The starting design was an antibody Fv modelled against 5-formyltetrahydrofolate cyclo-ligase from Eumetazoa, with the heavy chain making most of the contacts. All structures and binding outcomes here were computed, and none was measured.

Target: MSSSQRTLGSAKQLLRKELKEKLRQMSHQDKAEQSKIITTKLFSMDIYKQSKSISLYLNMPTEVFTSDILADIFKSNKVCYIPRYIGKDMDMVYLKDQDDYDKLPVTSWNIKQPNDDEKRESSLNGNGLDLVIVPGLGFTKSGFRLGRGKGYYDQYFHKYENVFLKKPTTIGLAYTCQIKESLPIDDFDVQLDYVLYP

Starting design: VH: QVQLVQSGAEVKKPGASVKVSCKGSGYDFDDFDIHWVRQAPGQRLEWIGEIDPEFDYIKYNQKFKGRVTLTVDISASTAYMELSSLRSEDTAVYYCAREETVDFLISFDIWGQGTLVTVSS VL: DVVMTQSPLSLPVTPGEPASISCRSSQSLLGLLGINRLNWYLQKPGQSPQLLIYGASRRFSGVPDRFSGSGSGTDFTLKISRVEAEDVGVYYCMQAFSGPFTFGQGTKVEIK

Structure prediction before any mutation:
């Protein structure tokens, strides 16, 4: 690895540690208040209103809350896909309704997803997605994103583009403390179309 | 600097268990997966499994499932591999290795020095 | 399981001459990402394995440029342009495409 590549990786790791600490210090009430503002902004966007097929992450405690968004997707009769993590890979898989959600098992990292061997329709085997709602540790207002370091979403977007020869529309959800003026980025990092914050 | 240091050689009887430790230093231990690989005398390297300390994710080679247990103690920056119901065929050098990922490419960039486990009656 | 097959298994070389090691996988290592998840490791006598090449062709930091990797899909090659005494040991390819990760048999390179 070149000296420049090693320096970039170290910068990303230092920033991840900083952002994780800021998120750990947020109160539950502050997270709920900011999540409500972000969700209201999302519901007002034409791209959300017009989307028929949406990928939505099921939030970890340190991420913008998505339960109200999930409820609205089902209420609005939109088609929902959720992340499923298997090994070093991630795919967006079909989620039918609230009952399907309630029956999902919980992984050891505290995320609901179908078991590895359960057959589920993949977003990559259909007609694609109108919208992907994306988590992260840090974001710029221009759409750059710093993830947890496993590269799952960047990997998914590259697979998506290889299959459909286009990118899906993407929206990141960010608390105020997650917004940065700049982020260290490399060639495989994908820029999001929108970032919503309070 | 960045290194993985393993526990010392072990001699065991068939049917016993062994627990090998792997201590990381010079880096943030919970940010990297740890893999376990063994090498029997005159044979190829064989992957045993992996553990992700941050996500508490564990994956085993099916050949060893039911006999191998991977754990971590993050406060001690130490990973453990325990192999039970030992057979003479389990005689090998056991390595731990740190996973690095660059542009979705997985590699083992840092290896422990190896721990010889000898199983004999 | 993906089977990795190396040839030759033994490679005596004259110092300063090139060496070439072949690695074949029982299935393509390319996925929807279009990248080759193949690594090369060197195990010098009495040492742990060390990373040489990842992604089929990318040299790990500190690896001399006399080492090069090539190939795609199922067929991969490691080349040493001019073998030096420090290059002796056993070379392994490993696939990191699908669990369990699997290694080739190894190629023992030695000076004759």
């Amino acid at each position: 690895m070149s000296s420049s590549q090693r320096t970039l990786g170290s910068a990303k790791q230092l920033l991840r540690k900083e952002l994780k600490e800021k998120l750990r210090q947020m109160s539950h009430q502050d997270k709920a208040e900011q999540s409500k503002i972000i969700t209201t902004k999302l519901f007002s966007m034409d791209i959300y209103k017009q989307s028929k097929s949406i990928s939505l992450y099921l939030n970890m405690p340190t991420e913008v809350f998505t339960s109200d968004i999930l409820a609205d997707i089902f209420k609005s009769n939109k088609v929902c896909y959720i992340p499923r993590y298997i090994g070093k890979d991630m795919d967006m898989v079909y989620l039918k309704d609230q009952d399907d959600y309630d029956k999902l098992p919980v992984t050891s990292w505290n995320i609901k997803q179908p078991n590895d061997d359960e057959k589920r329709e993949s977003s990559l085997n259909g007609n694609g997605l109108d919208l992907v709602i994306v988590p992260g540790l840090g974001f710029t207002k221009s759409g750059f994103r710093l993830g947890r370091g496993k590269g799952y979403y960047d990997q998914y977007f590259h697979k998506y583009e290889n299959v459909f020869l286009k990118k899906p529309t993407t929206i990141g959800l960010a608390y105020t403390c997650q917004i940065k003026e700049s982020l260290p980025i490399d060639d495989f990092d994908v820029q999001l179309d929108y970032v919503l914050y309070p | 600097q960045v290194q993985l240091v393993q526990s010392g050689a072990e001699v065991k009887k068939p049917g016993a268990s062994v627990k090998v430790s792997c201590k990381g230093s010079g880096y943030d231990f919970d940010d990297f997966d740890i893999h376990w690989v063994r090498q029997a005398p005159g044979q190829r390297l064989e992957w045993i499994g992996e553990i992700d300390p941050e996500f508490d994710y564990i994956k085993y080679n099916q050949k060893f499932k039911g006999r191998v247990t991977l754990t971590v103690d993050i406060s001690a920056s130490t990973a453990y591999m325990e192999l039970s119901s030992l057979r003479s065929e389990d005689t090998a050098v056991y390595y731990c290795a740190r996973e690095e990922t660059v542009d979705f490419l997985i590699s083992f960039d840092i290896w422990g020095q190896g721990t010889l486990v000898t199983v004999s009656s | 399981d993906v089977v990795m097959t190396q040839s030759p298994l033994s490679l005596p070389v004259t110092p300063g001459e090139p060496a070439s090691i072949s690695c074949r996988s029982s299935q393509s290592l390319l996925g929807l990402l279009g990248i080759n998840r193949l690594n090369w490791y060197l195990q010098k006598p009495g040492q742990s394995p060390q990373l040489l090449i990842y992604g089929a062709s990318r040299r790990f930091s500190g690896v001399p440029d006399r080492f090069s990797g090539s190939g795609s899909g199922t067929d991969f090659t490691l080349k040493i342009s001019r073998v030096e005494a420090e290059d002796v040991g056993v070379y392994y390819c490993m696939q990191a495409f699908s669990g369990p990760f699997t290694f080739g048999q190894g190629t023992k390179v030695e000076i004759k």

Binder residues carry H: or L: for the heavy or light chain, and target residues have no prefix. Numbering is sequential along each chain.

Acidic binder residues faced target lysines: H:Asp28, H:Asp30 and H:Asp31 formed salt bridges with Lys17, H:Glu54 with Lys20, H:Asp33, H:Glu50 and H:Glu99 with Lys88, and H:Asp33 and H:Asp52 with Lys150. H:Phe55 and H:Tyr57 lay against Trp109, while H:Phe104, L:Leu32 and L:Leu33 covered the helix around His158.

H:Asp31Glu + H:Glu50Pro was predicted to weaken binding greatly. The original residues had paired with Lys17 and Lys88, and the variant could not be placed reliably. Glutamate retained the first charge, whereas proline removed the second and may have distorted the backbone, but neither edit was tested alone.

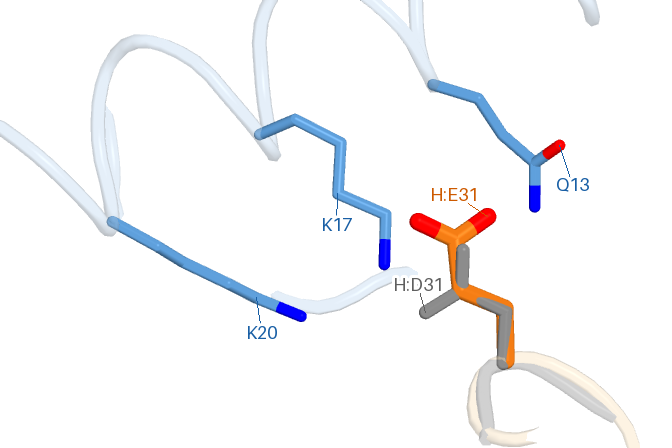
H:Asp31Glu laid onto the earlier pose, with the old side chain gray, the new one orange, and target Gln13, Lys17 and Lys20 blue. Each close-up shows one of several predicted models, with close polar atoms joined by dashes; only those that persist from model to model count as bonds in the text.

H:Phe32Ser + H:Phe55Ile + L:Arg58Ile was expected to reduce affinity sharply. H:Phe55 had rested against Trp109 and Arg148, H:Phe32 had grazed Gln13, and L:Arg58 had no stable contact. No dependable pose emerged. An aromatic ring may suit the flat tryptophan and arginine groups better than branched isoleucine does.

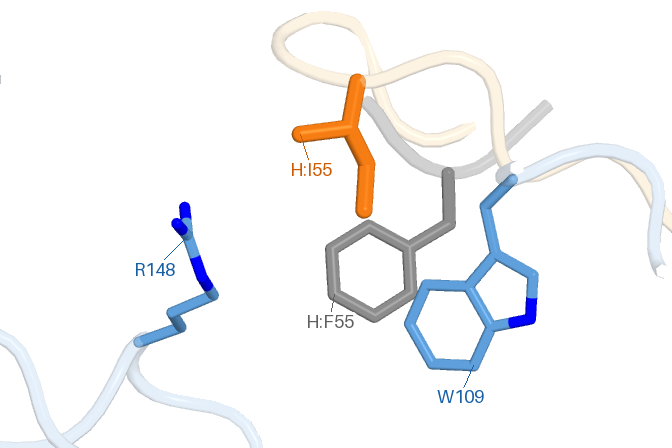
H:Phe55Ile beside target Trp109 and Arg148.

For H:Phe55Val + H:Val102Asn + H:Phe104Tyr, the predicted effect was strongly negative. The ring at H:55 was again removed, and H:Val102, which had brushed Met1, became polar. H:Phe104 had nestled among Asp154, Gln155, His158 and Phe188, where an added hydroxyl might fit poorly, though the pose was too uncertain to tell.

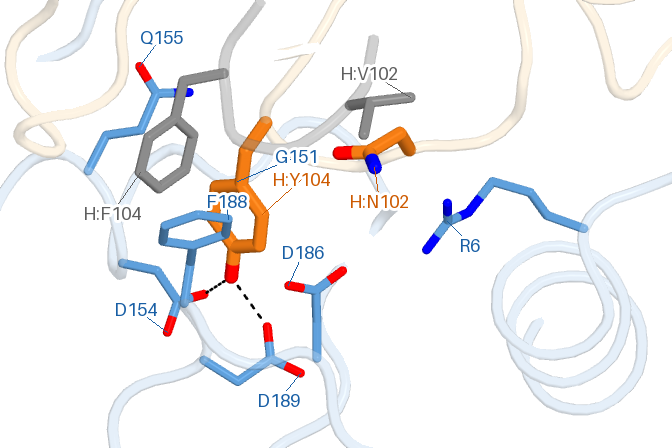
H:Phe104Tyr and H:Val102Asn with target Arg6, Asp154, Gln155 and Phe188.

H:Tyr57Gln + H:Asp103Gly was predicted to bind far more weakly. The tyrosine had hydrogen-bonded to the Gly87 backbone and leaned on Trp109, while the aspartate had lain against Phe188. Without a trustworthy pose, the loss could not be traced to either site.

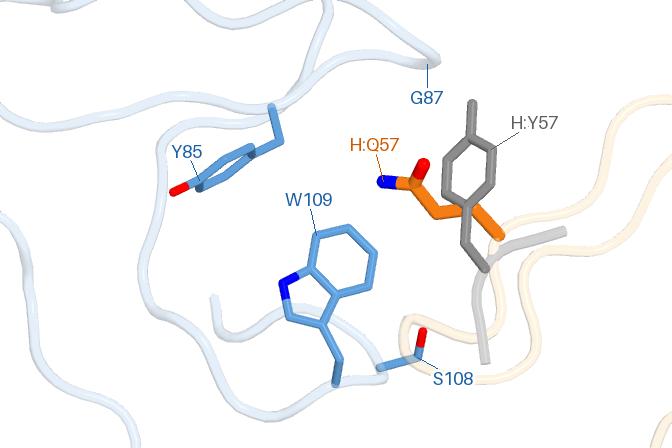
H:Tyr57Gln near target Gly87, Ser108 and Trp109.

H:Asp28Thr + H:Asp56Gly was predicted to strengthen binding and replaced the start as the running best. H:28 gave up its Lys17 salt bridge for a light touch on Gln13, H:56 lost its backbone hydrogen bond to Ser108, and H:Asp30 also let go of Lys17. These lost contacts did not explain the gain, but suggested that those bridges were dispensable.

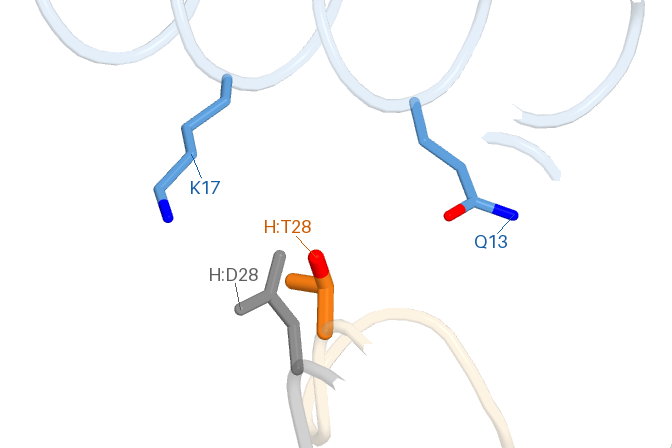
H:Asp28Thr with target Gln13 and Lys17.

H:Ile58Pro + H:Asp103Gly + H:Phe108Leu left predicted binding about the same and was not kept. Glycine only skimmed Phe188, H:58 lost a faint contact with Ser108, and H:108 stayed off the target. New packing of H:Tyr57 on Ser108 and H:Val102 on Met1 may have compensated.

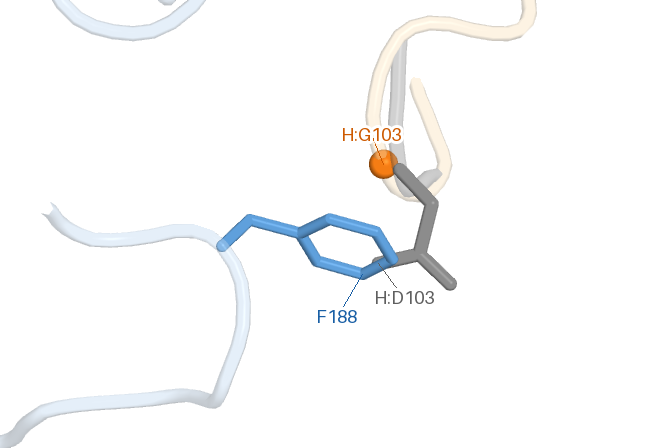
H:Asp103Gly beside target Phe188.

H:Tyr57Ala + L:Gly31Tyr was expected to enhance affinity and became the running best. Alanine still met Trp109 but lost the hydrogen bond to Gly87. Where L:Gly31 had made no lasting contact, tyrosine hydrogen-bonded to Asp89 and Gln155 and lay against the latter. L:Leu33 shifted from Gln155 and Lys159 to Phe188, and L:Arg37 lost a salt bridge to Asp89. The new ring and hydroxyl plausibly outweighed the losses, although the edits were not separated.

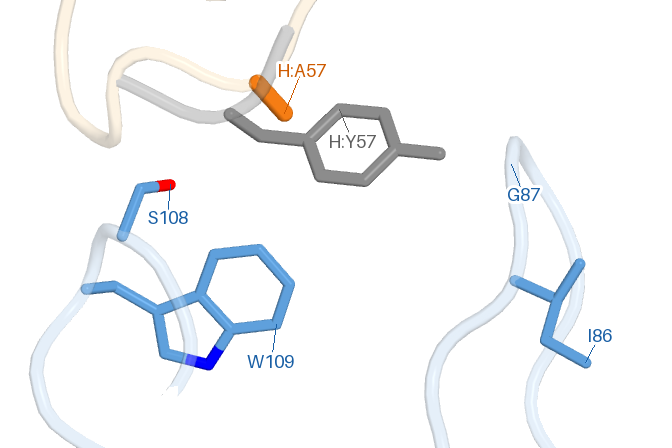
H:Tyr57Ala near target Gly87, Ser108 and Trp109.

With H:Ile58Pro + L:Ser98Glu, the predicted effect was neutral, and the running best stood. Neither position engaged the target before or after, and added packing of H:Ala57 against Ser108 brought no evident benefit.

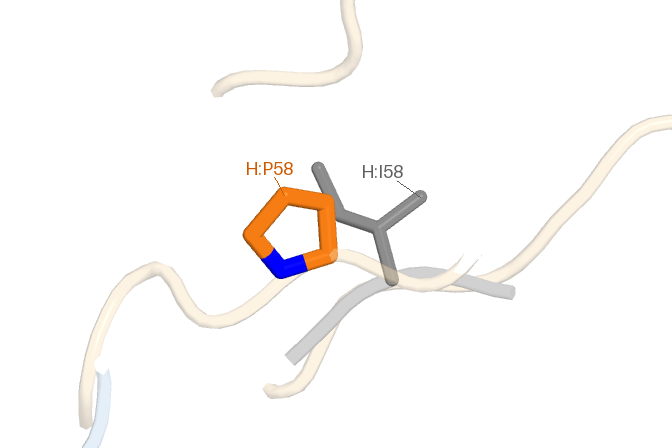
H:Ile58Pro, with no target residue close enough to draw.

H:Glu99Lys + H:Phe104Lys was predicted to weaken binding severely. The first edit put a positive charge where glutamate had paired with Lys88, and the second put one in place of the ring between the helix and Phe188. Repulsion and lost packing were likely causes, but no reliable pose was available to show them.

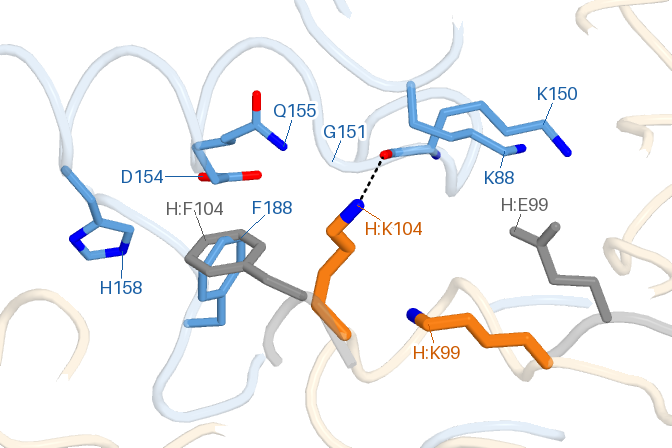
H:Phe104Lys and H:Glu99Lys with target Lys88, Lys150, His158 and Phe188.

H:Thr28Asp + H:Asp103Gly + L:Phe60Ala was expected to reduce affinity. H:28 regained the Lys17 salt bridge at the cost of a backbone hydrogen bond that it had by then formed with Gln13. Glycine removed an acid close to Asp187 but also most of the packing on Phe188, and L:60 lost a glancing contact with Arg6. Together, the losses apparently outweighed the better charge pairing.

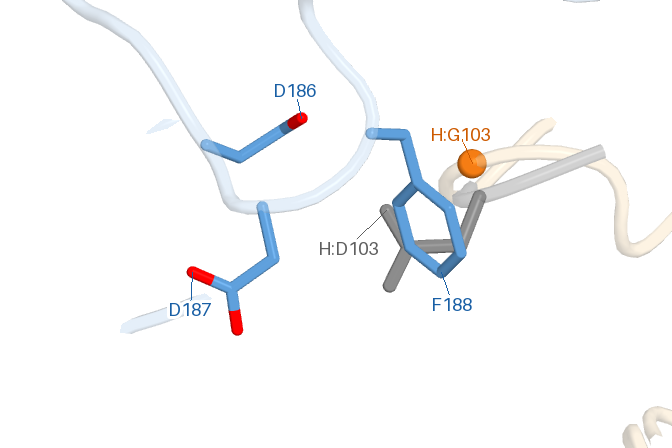
H:Asp103Gly near target Asp186, Asp187 and Phe188.

H:Thr101Ile + H:Asp103Lys + L:Gly99Leu was predicted to bind more tightly, and all three edits were carried forward. Lysine turned the like-charge approach to Asp187 into a salt bridge while still lying against Phe188. Isoleucine packed against Lys150, where threonine had made no steady contact, and leucine just reached Gly87. Both charge matching and added nonpolar contact probably contributed.

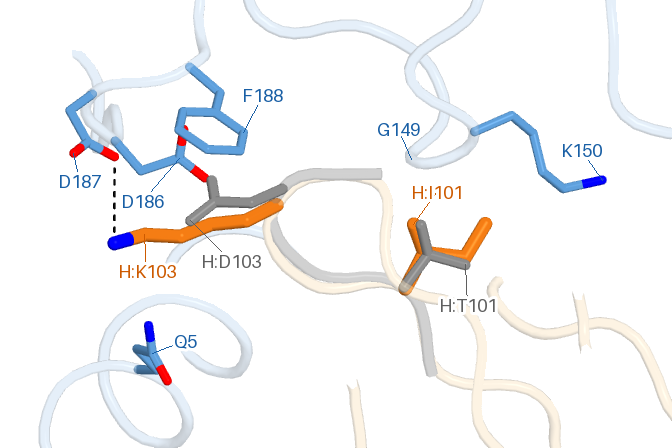
H:Asp103Lys and H:Thr101Ile with target Lys150, Asp187 and Phe188.

For H:Lys103Met + L:Leu33Thr, the predicted effect was negative. Methionine kept the Phe188 contact but could not pair with Asp187. The smaller, polar threonine lost leucine's hold on His158 and Phe188, while L:Leu32 and L:Arg37 both lost contact with Gln155. Either edit could have been responsible.

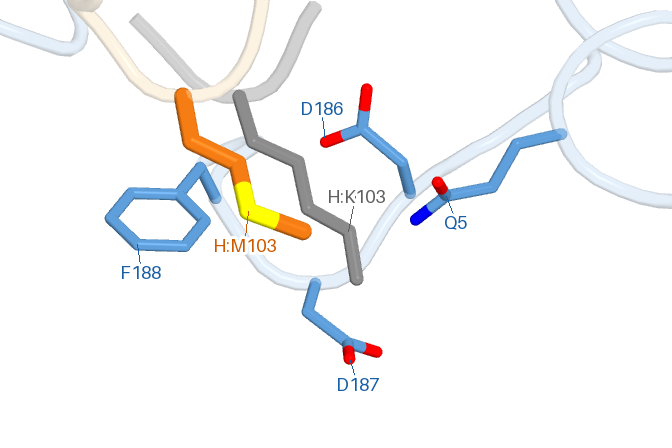
H:Lys103Met beside target Asp187 and Phe188.

L:Asn36Gln + L:Ala96Ser + L:Phe97Leu was expected to leave affinity essentially unchanged and was set aside. None of these positions held a stable target contact in either form.

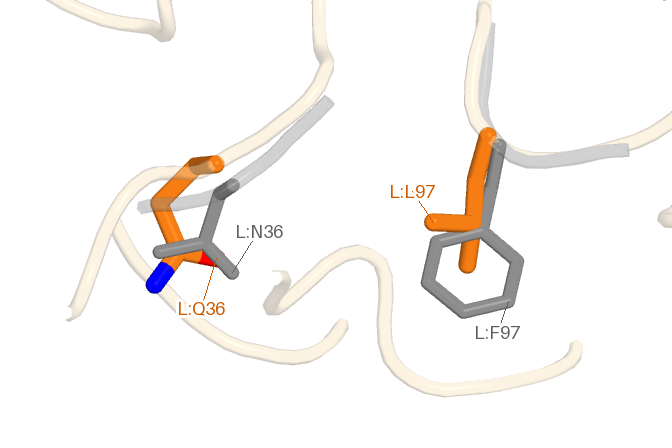
L:Asn36Gln and L:Phe97Leu, with no target residue within drawing range.

H:Ile58Pro + H:Leu105Lys was predicted to bind about as well as the running best, which stayed. Both sites remained out of steady contact, though H:Thr28 picked up its backbone hydrogen bond to Gln13 again.

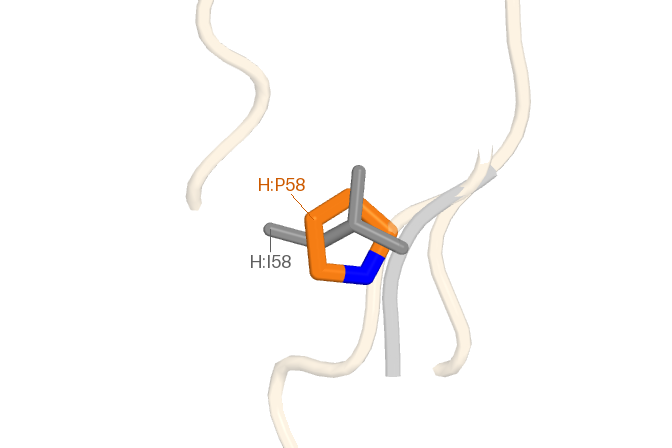
H:Ile58Pro, with no target residue near enough to show.

L:Phe97Leu + L:Ser98Glu made no clear difference to predicted binding and was not retained. Neither position engaged the target. H:Val102 and L:Tyr54 lost their packing on Met1, which suggested that those contacts counted for little.

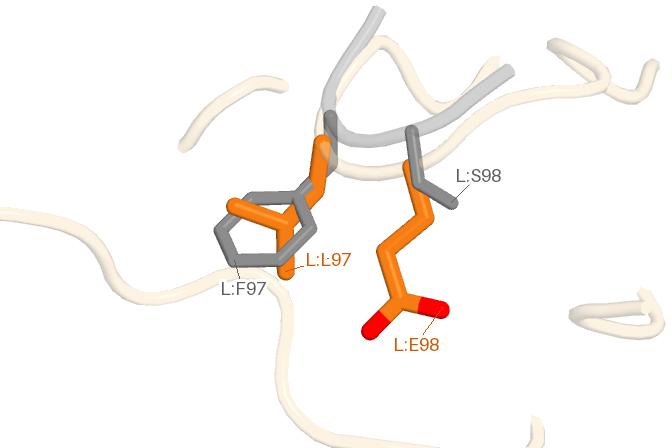
L:Phe97Leu and L:Ser98Glu, with no target residue close enough to appear.

H:Asp33Gln + H:Phe104Gln + L:Tyr54Met was expected to reduce affinity greatly. Neutral glutamine at H:33 lost the salt bridges to Lys88 and Lys150. At H:104, glutamine kept Phe188 and hydrogen-bonded to the Gly151 backbone but no longer covered Asp154, Gln155 and His158. L:54 still met Met1. H:Lys103 also traded its Asp187 bridge for packing on Asp186, and L:Arg37 lost its hydrogen bond to Gln155. The new contacts seemed a poor substitute for the charge pairs and aromatic packing.

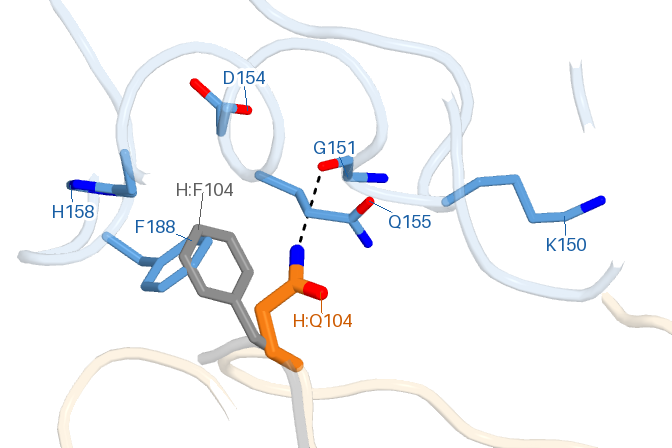
H:Phe104Gln among target Gly151, Asp154, Gln155, His158 and Phe188.

The overall best design carried H:Asp28Thr + H:Asp56Gly + H:Tyr57Ala + H:Thr101Ile + H:Asp103Lys + L:Gly31Tyr + L:Gly99Leu. It was predicted to bind far more tightly than the start, with a confidently modelled interface.

Final design: VH: QVQLVQSGAEVKKPGASVKVSCKGSGYTFDDFDIHWVRQAPGQRLEWIGEIDPEFGAIKYNQKFKGRVTLTVDISASTAYMELSSLRSEDTAVYYCAREEIVKFLISFDIWGQGTLVTVSS VL: DVVMTQSPLSLPVTPGEPASISCRSSQSLLYLLGINRLNWYLQKPGQSPQLLIYGASRRFSGVPDRFSGSGSGTDFTLKISRVEAEDVGVYYCMQAFSLPFTFGQGTKVEIK

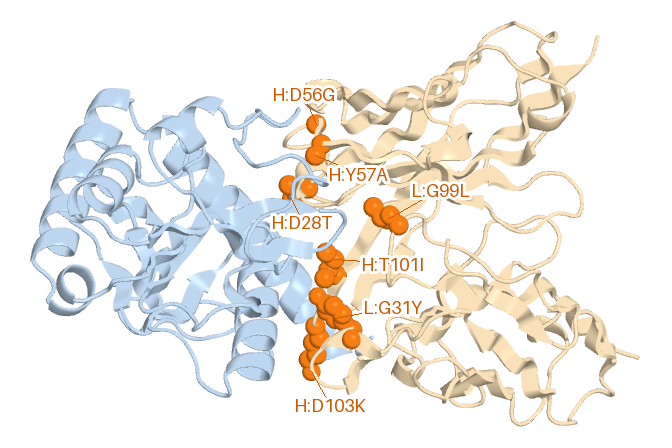
The final complex, with the target pale blue, the binder pale orange and the side chains that differ from the start as orange spheres.

The predictions favored charge matched to each patch of the target: acids at H:33, H:50, H:52 and H:99 facing Lys88 and Lys150, but lysine at H:103 facing Asp187. They also favored phenylalanine at H:104 and leucine at L:33 against His158 and Phe188, an aromatic ring at H:55 beside Arg148, a nonpolar side chain at H:101, and tyrosine at L:31 reaching Asp89 and Gln155. Small residues sufficed at H:56 and H:57, while edits at H:58 and L:96 to L:98 offered nothing evident. Because edits always came in groups, these preferences remained inferences. The changes to avoid were removing or reversing the acids around Lys88 and replacing H:Phe55 or H:Phe104, since every variant that did so was predicted to bind far more weakly.